Replacements in a small helical binder against a Nudix hydrolase domain protein

The target is a Nudix hydrolase domain-containing protein from Candidatus Pacearchaeota; the sequence shown may be only one domain of it. Nudix enzymes typically cleave nucleoside diphosphates linked to another chemical group. The binder is an 89-residue minibinder.

Target sequence: MECKIKESKKISAGLLMYRIISKKLEVFLAHPGGLYYTKRNRGLWGIPKGEIDGQGIFQTAIREFNEETGIKVSEKKEDYIYLGTVKQKSGKIVYAWAFEKDFNGKIKSNTCSVEWPPKSGKKLEIPEVDKAEFFDEEEAREIIIPEQFEFIERLKEKLKI
Starting binder sequence: MTIFEKAREVLEEFAESEIDDTSKLHMLHVVFIFIDELEAGELTLEEMEEYKDYVIDILKEAYKLNKNAKLENVEELNKLFKKIIKENQ

The two are predicted to dock like this:
Amino acid sequence: MECKIKESKKISAGLLMYRIISKKLEVFLAHPGGLYYTKRNRGLWGIPKGEIDGQGIFQTAIREFNEETGIKVSEKKEDYIYLGTVKQKSGKIVYAWAFEKDFNGKIKSNTCSVEWPPKSGKKLEIPEVDKAEFFDEEEAREIIIPEQFEFIERLKEKLKI
Amino acid sequence: MTIFEKAREVLEEFAESEIDDTSKLHMLHVVFIFIDELEAGELTLEEMEEYKDYVIDILKEAYKLNKNAKLENVEELNKLFKKIIKENQ
């Protein structure tokens, strides 16, 4: 699949995978792929998510999480905690659901390709997500897209922690 | 601050307007590579001119499709690239 510049949609959906380690909440966040981002962490990490694509909003969250991480998850909505929405700086509205799952493997992200140099036929593969890790709340506050921190606060409220 | 560092700053400002749309950010990846190649001195004059036109077209397309993007950033990058190329003749 080629990387393409296209008009963004206003709605995205994603999943907040979490775990409880030593009685502390940790949340699984993804870092965007690309050479530029290897030196930049603050304000870039977020839940794995993607734009709606003719499917239901929940089904989009499930599909995008699997495509970006390679982690298989339940397709049953009752297995999830709904976290509502946040509105990011661009006006994009992000829907989120949470579920509990520990993960210690390596992610496998979908990629897109871009030609460089121009007219060379040479392709660079850019992963959608280049790394994903669990963070505790204090760590997450430092590096998460600011508006998405509300998802963590709502999760804590729902878990009564 | 070097001219390459300045170019990266302007590109980062442009990219931050796109932070909510990772598909556009992936295309900007090659613009960062272009700046690195200019700094390393790896390109011929012909390559510098051709690749500049290509990356500026990418930036213009990203600007057209994103209301948060700033045309001023694209214009400034073009000026910086032209200056870099002129100084490497």
């Amino acid at each position: 699949m080629e990387c393409k510049i296209k008009e963004s949609k206003k709605i995205s959906a994603g999943l907040l995978m979490y775990r409880i380690i030593s009685k502390k909440l940790e949340v699984f966040l993804a870092h965007p792929g690309g050479l530029y981002y290897t030196k930049r962490n603050r304000g870039l990490w977020g839940i794995p998510k993607g734009e709606i694509d003719g499917q239901g909003i929940f089904q989009t969250a499930i599909r995008e999480f699997n495509e970006e991480t390679g982690i298989k998850v339940s397709e049953k909505k009752e297995d999830y905690i709904y976290l509502g929405t946040v509105k990011q700086k661009s006006g994009k509205i992000v829907y989120a659901w949470a579920f509990e799952k520990d993960f210690n493997g390596k992610i496998k992200s979908n990629t897109c390709s871009v030609e460089w140099p121009p007219k060379s036929g040479k392709k660079l593969e850019i992963p959608e997500v280049d790394k994903a890790e669990f963070f505790d709340e204090e760590e997450a506050r430092e590096i998460i897209i600011p508006e998405q921190f509300e998802f963590i606060e709502r999760l804590k409220e729902k878990l009564k922690i | 601050m070097t001219i390459f560092e300045k170019a990266r700053e302007v590109l980062e400002e442009f990219a931050e307007s796109e932070i909510d749309d990772t598909s556009k950010l992936h295309m900007l990846h090659v613009v960062f590579i272009f700046i690195d190649e200019l700094e390393a001195g790896e390109l011929t004059l012909e390559e510098m001119e051709e690749y500049k036109d290509y990356v500026i077209d990418i930036l213009k397309e990203a600007y057209k499709l994103n209301k948060n993007a700033k045309l001023e950033n694209v214009e400034e990058l073009n000026k910086l690239f032209k200056k870099i190329i002129k100084e490497n003749q």

Every structure and every effect described here is computed, with designs judged on their predicted binding interfaces, and nothing has been measured in a laboratory.

The target's site has three parts. One is a greasy, aromatic patch at Leu35, Tyr36 and Tyr37. Another is a ridge made by Trp116, Pro117 and Pro118. Between and beside them lie Cys3, Ile5, Val114 and Ile126, with polar and charged residues such as Arg40, Gln88, Ser90, Lys92 and Glu128 around the rim. The starting binder lays its helix 2 across the middle, helix 3 against the Trp116 ridge and Ile5, and helix 1 near Tyr36. Asp20, in the loop between helices 1 and 2, reaches Gln88 and Ser90 of the target.

Each step below is tried on the best design so far, which at first is the starting design.

Problem: Glu16 sits on helix 1 of the binder and has no steady contact with the target. What consequence does Glu16Lys have for the binding of the binder to the target?

Solution: Binding is predicted to become much weaker, so the starting design stays. Lys16 touches nothing steadily either, but the whole pose shifts, and Ile19 and Asp20 lose their contacts with the target's Leu44 and Gln88. The reversed charge may disturb the pose, though the contacts do not show how.

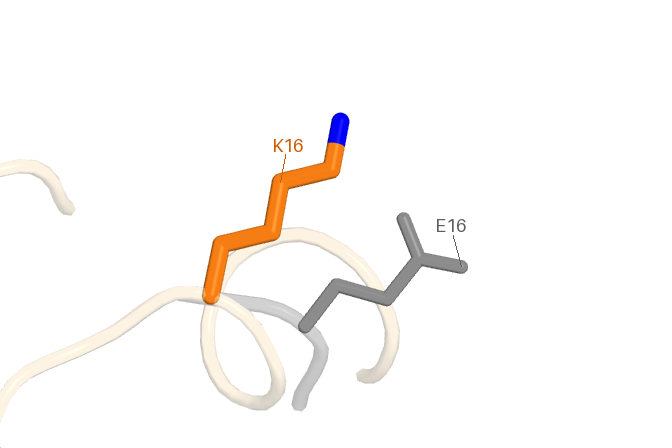
Close-up of Glu16Lys, with the old side chain gray, the new one orange and no target residue close enough to be drawn. In every panel, a dashed line is a polar contact in that particular model; a bond that most other predictions lack is treated as absent in the text.

Problem: On helix 2, Phe32 packs against the target's Tyr36. On helix 3, Tyr51 packs against the target's Trp116, Pro117 and Pro118. Is binding better after Phe32Ser + Tyr51Phe, or not?

Solution: Not better; it is predicted to be worse, and the design is set aside. Phe51 keeps all three of its neighbors, while Ser32 has only slight contact with the target's Gly34 and Leu35. The pose also moves. A small polar serine probably fills the space beside Tyr36 poorly, but the pair is not separated, so the blame cannot be assigned.

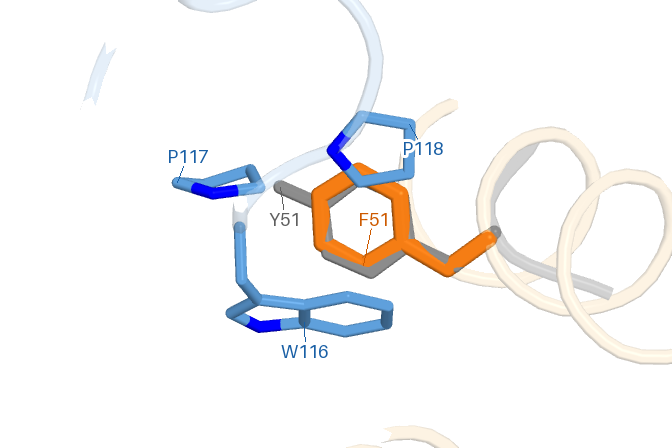
Close-up of Tyr51Phe beside the target's Trp116, Pro117 and Pro118.

Problem: Val55, on helix 3, packs against the target's Trp116. If we swap in the Val55Phe variant, does the binder hold onto the target any differently?

Solution: Yes, by prediction it loses some of its hold, and the best design so far is unchanged. Phe55 touches Trp116 and adds Pro118, and Asp21 gains a salt bridge with the target's Lys49. Yet Ile19 loses Leu44, and Asp20 loses Gln88. The bulkier ring perhaps gains local contact at the expense of the fit elsewhere.

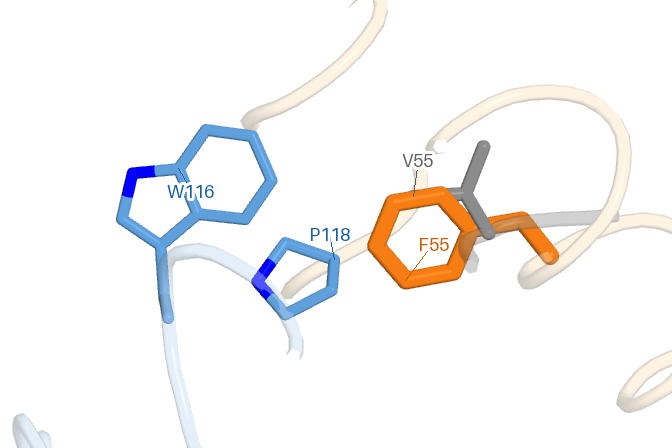
Close-up of Val55Phe beside the target's Trp116 and Pro118.

Problem: His29, on helix 2, packs against the target's Gly34, Leu35 and Ile126 and hydrogen-bonds to the backbone of Leu35. Phe32 lies on Tyr36, and Ala62, on helix 3, lies on Ile5. We would like to know, if possible, whether the His29Val + Phe32Val + Ala62Leu variant should be considered a downgrade from the best design so far.

Solution: Yes, a large downgrade, as modelled, and it is not kept. Val29 retains only Ile126, Val32 still meets Tyr36, and Leu62 has no steady partner. The pose shifts too. Valine cannot replace histidine's side-chain hydrogen bond, which may contribute, but three replacements arrive together and none can be singled out.

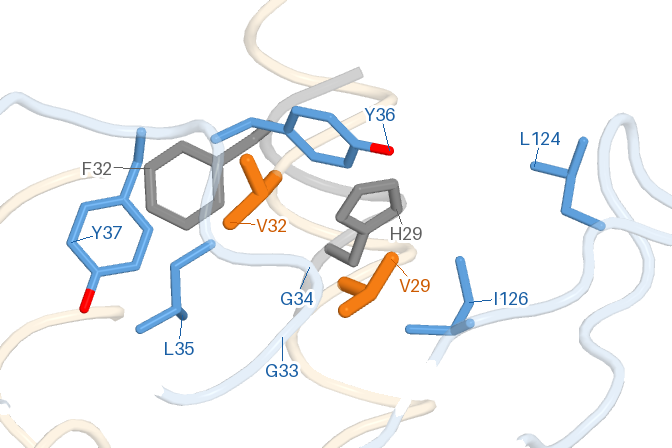
Close-up of His29Val and Phe32Val near the target's Gly33, Gly34, Leu35, Tyr36, Tyr37, Leu124 and Ile126.

Problem: Tyr54, on helix 3, packs against the target's Trp116 and Pro118. True or false: the Tyr54Phe variant would outperform the best design so far in binding the target.

Solution: False; it is predicted to underperform by a wide margin, and Tyr54 stays. Phe54 still packs on the same two residues, but the pose shifts and Asp20 moves from Gln88 to the target's Lys6. The only chemical change is the loss of a hydroxyl group, so that polar group probably matters, although no hydrogen bond from it is seen beforehand.

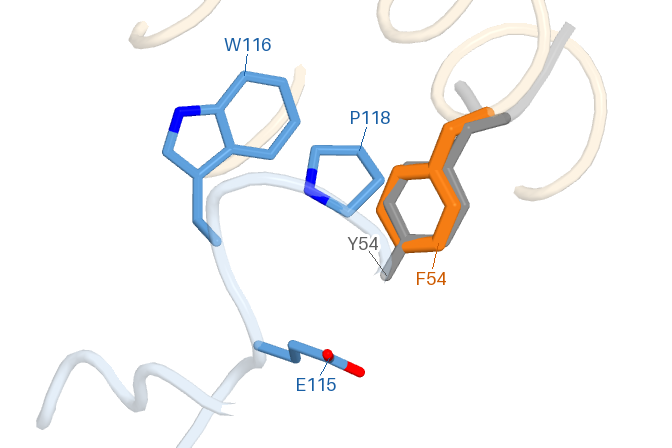
Close-up of Tyr54Phe beside the target's Glu115, Trp116 and Pro118.

Problem: His29 comes up again, this time alone, with its packing on the target's Gly34, Leu35 and Ile126 and its hydrogen bond to the backbone of Leu35. What consequence does His29Asp have for the binding of the binder to the target?

Solution: Binding is predicted to become stronger, and His29Asp is carried forward. Asp29 keeps every one of those contacts. Nearby, His26 now hydrogen-bonds to the backbone of the target's Gly33 instead of Pro127, and Tyr54 gains a hydrogen bond to the backbone of Glu115. A compact, polar acid seems to suit this spot, perhaps helped by these adjustments.

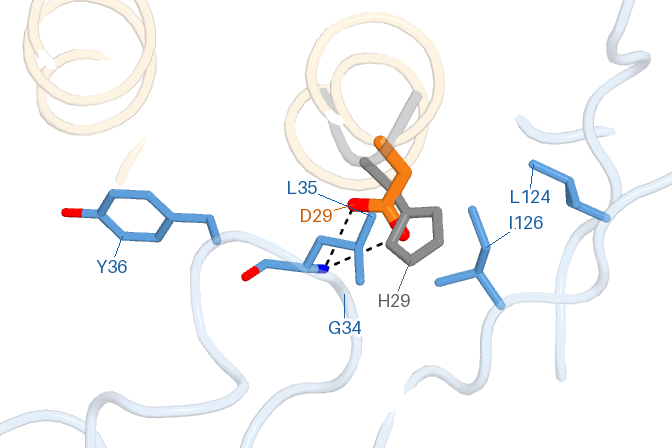
Close-up of His29Asp near the target's Gly34, Leu35, Tyr36, Leu124 and Ile126.

Problem: In the design with Asp29, Glu16 only grazes the target's Tyr36, while Phe32 packs on Leu35 and Tyr36. Is binding better after Glu16Lys + Phe32His, or not?

Solution: It's worse, according to the prediction, and neither replacement is kept. Lys16 still only grazes Tyr36. His32 loses Tyr36 and has just a light touch on Leu35, even though Asp29 gains a hydrogen bond to the backbone of Tyr36. Histidine is smaller and more polar than phenylalanine, which may cost greasy contact here.

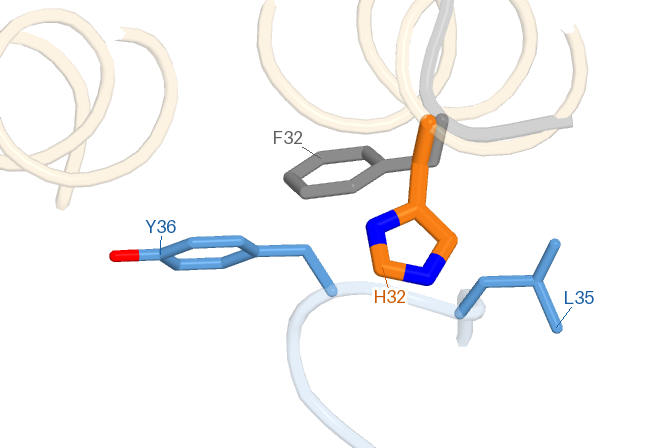
Close-up of Phe32His near the target's Leu35 and Tyr36.

Problem: Asp20, in the loop before helix 2, hydrogen-bonds to the target's Gln88 and Ser90 and packs on Ser90. If we swap in the Asp20Glu variant, does the binder hold onto the target any differently?

Solution: Not really; the predicted binding is about the same, and Asp20 remains. Glu20 keeps both hydrogen bonds, adds one to the backbone of Ser90 and packs on Gln88 as well. It also comes near the target's Glu147, a like charge. That repulsion may offset the extra contact.

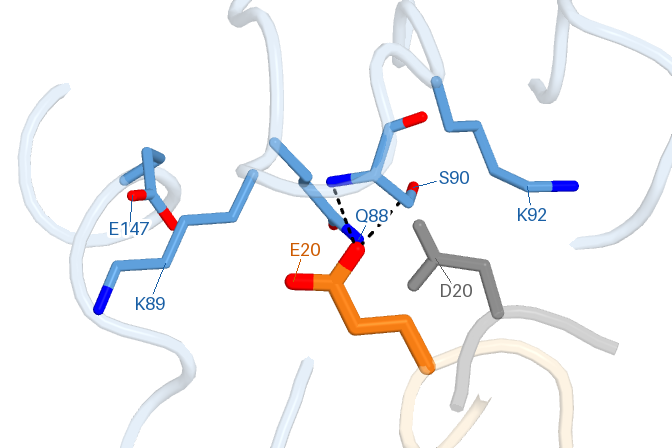
Close-up of Asp20Glu near the target's Gln88, Lys89, Ser90, Lys92 and Glu147.

Problem: Glu16 grazes the target's Tyr36, and Asp21, in the loop, hydrogen-bonds to Ser8. Asp29 packs on Gly34, Leu35 and Ile126 and hydrogen-bonds to the backbone of Leu35. We would like to know, if possible, whether the Glu16Asp + Asp21Glu + Asp29Ala variant should be considered a downgrade from the best design so far.

Solution: Yes, a predicted downgrade, and it is dropped. Asp16 packs on the target's Lys89, and Glu21 forms salt bridges with Lys49 and Lys92. Ala29, however, keeps only Ile126 of its old partners, adding Val114. The pose shifts, and Glu12 loses its salt bridge with Arg40. Alanine has no polar side chain to bond with Leu35's backbone, a plausible cost, but the three changes are not separated.

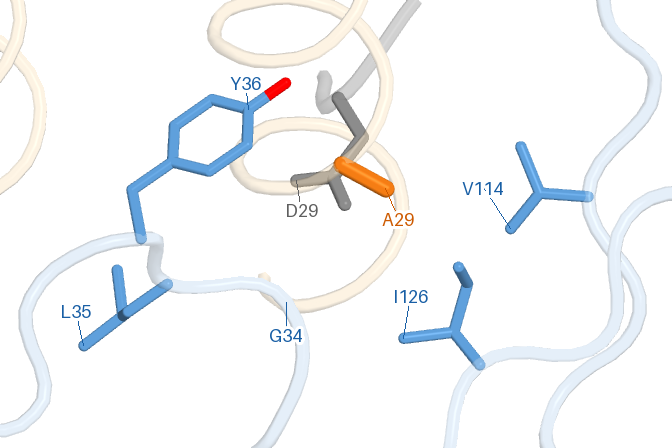
Close-up of Asp29Ala near the target's Gly34, Leu35, Tyr36, Val114 and Ile126.

Problem: Glu16Lys now returns by itself, in the design with Asp29, where Glu16 just grazes the target's Tyr36. True or false: the Glu16Lys variant would outperform the best design so far in binding the target.

Solution: False; the two are predicted to be roughly tied, and Glu16 stays. Lys16 grazes Tyr36 just as before, and Glu12 now packs on the target's Arg40. The same replacement looks very harmful in the starting design, so its effect depends on its surroundings. It also suggests that Phe32His is the main cost in the earlier pair.

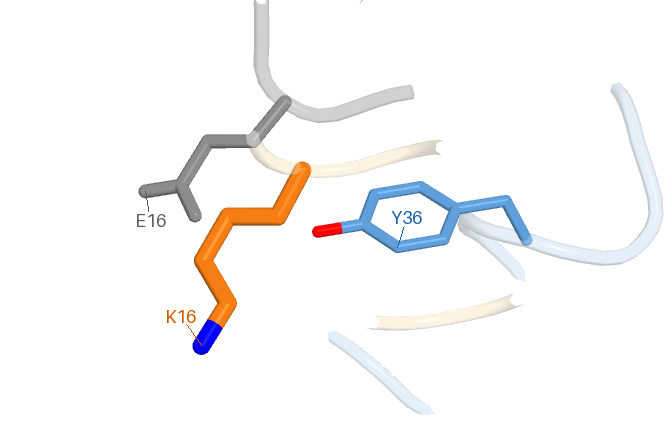
Close-up of Glu16Lys near the target's Tyr36.

Problem: Ile19, in the loop, packs on the target's Leu44, and its backbone hydrogen-bonds to Tyr37. His26, on helix 2, packs on Cys3, Cys112, Ile126 and Glu128 and hydrogen-bonds to the backbone of Gly33. Leu65, on helix 3, packs on Ile5 and Lys6. What consequence does Ile19Pro + His26Lys + Leu65Tyr have for the binding of the binder to the target?

Solution: Binding is expected to become stronger, and all three replacements are carried forward. Pro19 keeps the backbone bond but loses Leu44. Lys26 gives up Cys3 and the hydrogen bond, while packing on Gly33 and staying beside Glu128. Tyr65 adds Glu7. A positive charge near Glu128 is a plausible benefit, but the trio's gain cannot be divided.

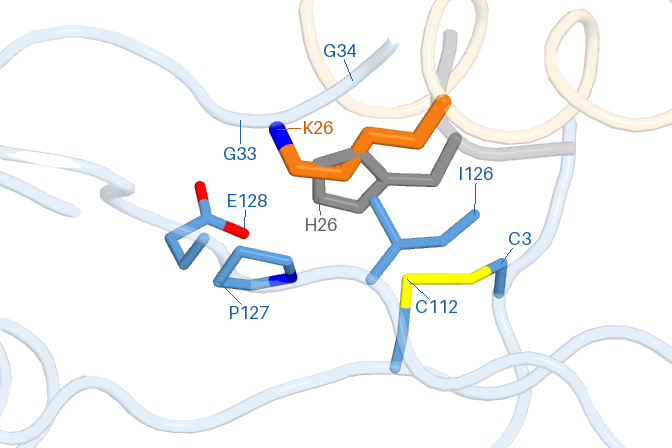
Close-up of His26Lys near the target's Cys3, Gly33, Gly34, Cys112, Ile126, Pro127 and Glu128.

Problem: On helix 1, Glu12 forms a salt bridge with the target's Arg40, and Ala15 packs on Tyr36. On helix 2, Phe32 packs on Leu35 and Tyr36. Is binding better after Glu12Asp + Ala15Leu + Phe32Tyr, or not?

Solution: Not better; the prediction is essentially unchanged, and the design is not adopted. Asp12 keeps the salt bridge and adds Tyr36, while Leu15 and Tyr32 hold their old partners. Leu25 loses Tyr36 and Tyr37, but Asp20 gains hydrogen bonds to the backbones of Lys89 and Ser90. The replacements preserve acidic, greasy and aromatic character in turn, which may explain the tie.

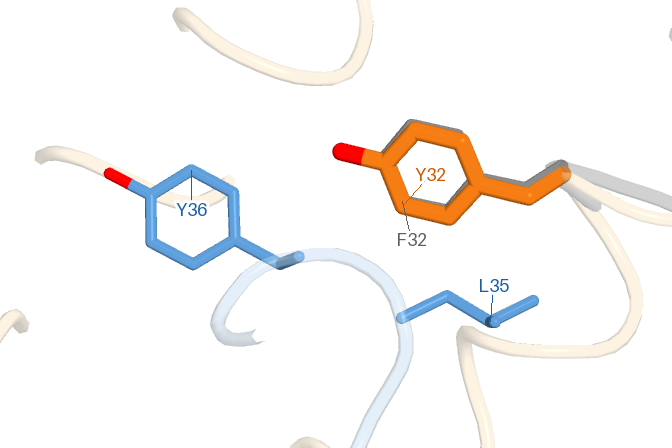
Close-up of Phe32Tyr near the target's Leu35 and Tyr36.

Problem: Asp20 hydrogen-bonds to the target's Gln88 and Ser90, Phe34 on helix 2 packs on Trp116, and Tyr65 packs on Ile5, Lys6 and Glu7. If we swap in the Asp20Gln + Phe34Val + Tyr65Val variant, does the binder hold onto the target any differently?

Solution: Yes, it is predicted to lose much of its hold, and it is rejected. Gln20 turns to the backbone of Lys89, Ile145 and Glu147. Val34 still meets Trp116, but Glu37 loses it, and Val65 gives up Glu7. Swapping two aromatic rings for small valines probably thins the packing, though the share of each change is unknown.

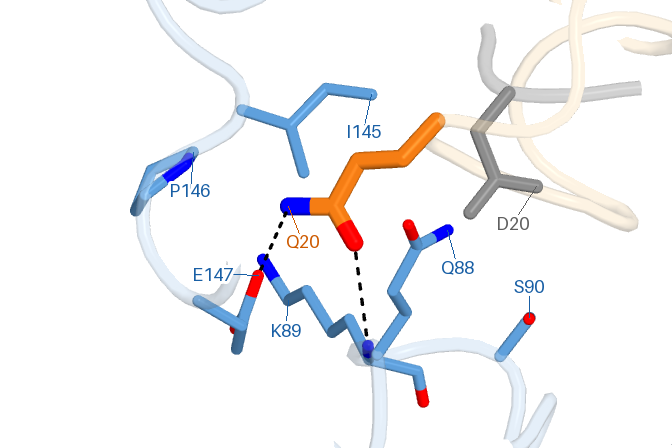
Close-up of Asp20Gln near the target's Gln88, Lys89, Ser90, Ile145, Pro146 and Glu147.

Problem: Ala15 packs on the target's Tyr36, and Ile58, on helix 3, makes only light contact with Ile5. We would like to know, if possible, whether the Ala15Leu + Ile58Leu variant should be considered a downgrade from the best design so far.

Solution: No, essentially a lateral move by prediction, so nothing is carried forward. Leu15 keeps Tyr36, and Leu58 packs more firmly on Ile5. Against that, Glu50 loses a salt bridge with the target's Lys119, and Tyr54 loses its hydrogen bond to the backbone of Glu115. Greasy gains and polar losses may roughly cancel.

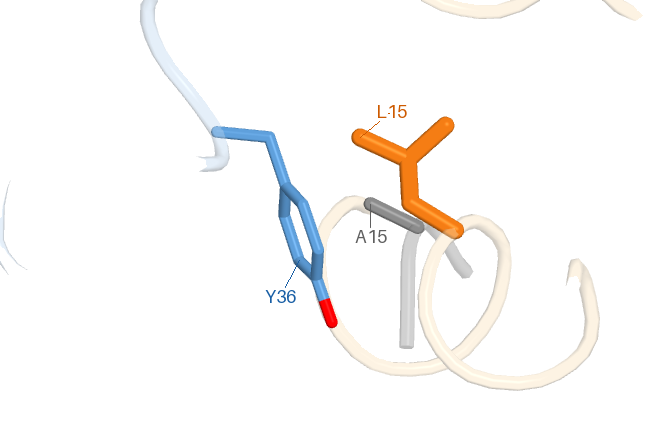
Close-up of Ala15Leu near the target's Tyr36.

Problem: Glu16 still only skims the target's Tyr36. True or false: the Glu16Asp variant would outperform the best design so far in binding the target.

Solution: False; the two are predicted to come out about even, and Glu16 stays. Asp16 packs on Tyr36 and hydrogen-bonds to it, and Pro19 reaches Tyr36 too. Asp20, however, loses its hydrogen bond to Ser90. One polar contact may simply be traded for another.

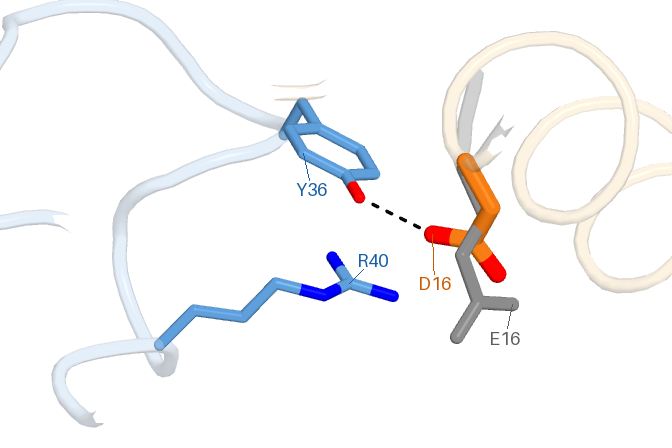
Close-up of Glu16Asp near the target's Tyr36 and Arg40.

Problem: Ala15 packs on the target's Tyr36, and Met27, on helix 2, packs on Cys3, Ile5 and Val114. What consequence does Ala15Val + Met27Lys have for the binding of the binder to the target?

Solution: Binding is predicted to become stronger, and both replacements are carried forward. Val15 and Lys27 keep all the old partners. Glu16 gains a hydrogen bond to Tyr36 and Pro19 packs on Ser90, although Leu25 loses Tyr36 and Tyr37. Lysine's long carbon chain can still lie against greasy residues, but the contacts do not show which replacement brings the gain.

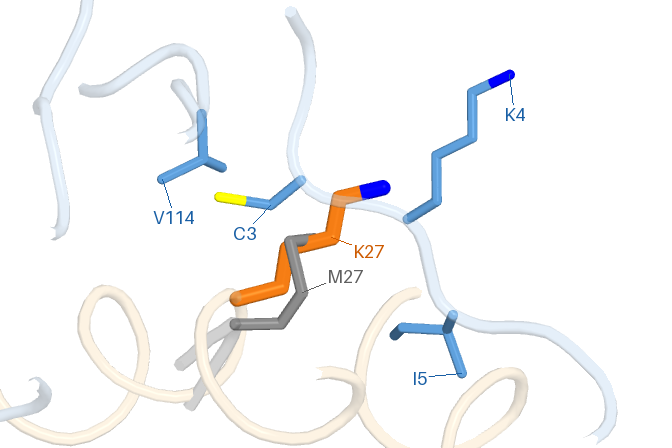
Close-up of Met27Lys near the target's Cys3, Lys4, Ile5 and Val114.

This last design is the overall best, and its predicted binding is far better than that of the starting design. It carries Ala15Val, Ile19Pro, His26Lys, Met27Lys, His29Asp and Leu65Tyr.

Final binder sequence: MTIFEKAREVLEEFVESEPDDTSKLKKLDVVFIFIDELEAGELTLEEMEEYKDYVIDILKEAYKYNKNAKLENVEELNKLFKKIIKENQ

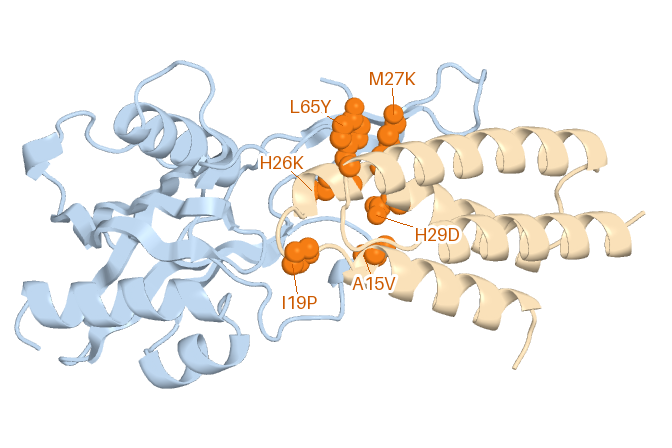
The whole final complex, with the target pale blue, the binder pale orange and the side chains that differ from the start shown as orange spheres.

What does this target want from a binder? The predictions favor a helix 2 that covers the center of the site. Position 29 wants a compact polar side chain that can hydrogen-bond to the backbone of the target's Leu35. Asp is the clearest single gain, while Val and Ala appear only in weaker combinations. Position 32 wants an aromatic ring against Tyr36: Phe serves well and Tyr is tolerated in a combination, while His is probably costly, and Ser and Val occur only in losing groups.

Around the target's Trp116, the predictions favor keeping Tyr54, whose hydroxyl seems important, and Val55, where a larger Phe does worse. Phe34 and Tyr51 also pack there, but their replacements are never tested alone.

Lysines at 26 and 27 fit the improved designs, as do Val15, Pro19 and Tyr65, though each arrives in a group. At position 20, either acid works near Gln88 and Ser90; Gln is doubtful. Position 12 favors an acid facing Arg40. Position 16 is forgiving once Asp29 is present, but not in the starting design.

What to avoid, then, is trimming the aromatic contacts, removing the polar group at 29, or trusting a new local contact when the rest of the pose moves.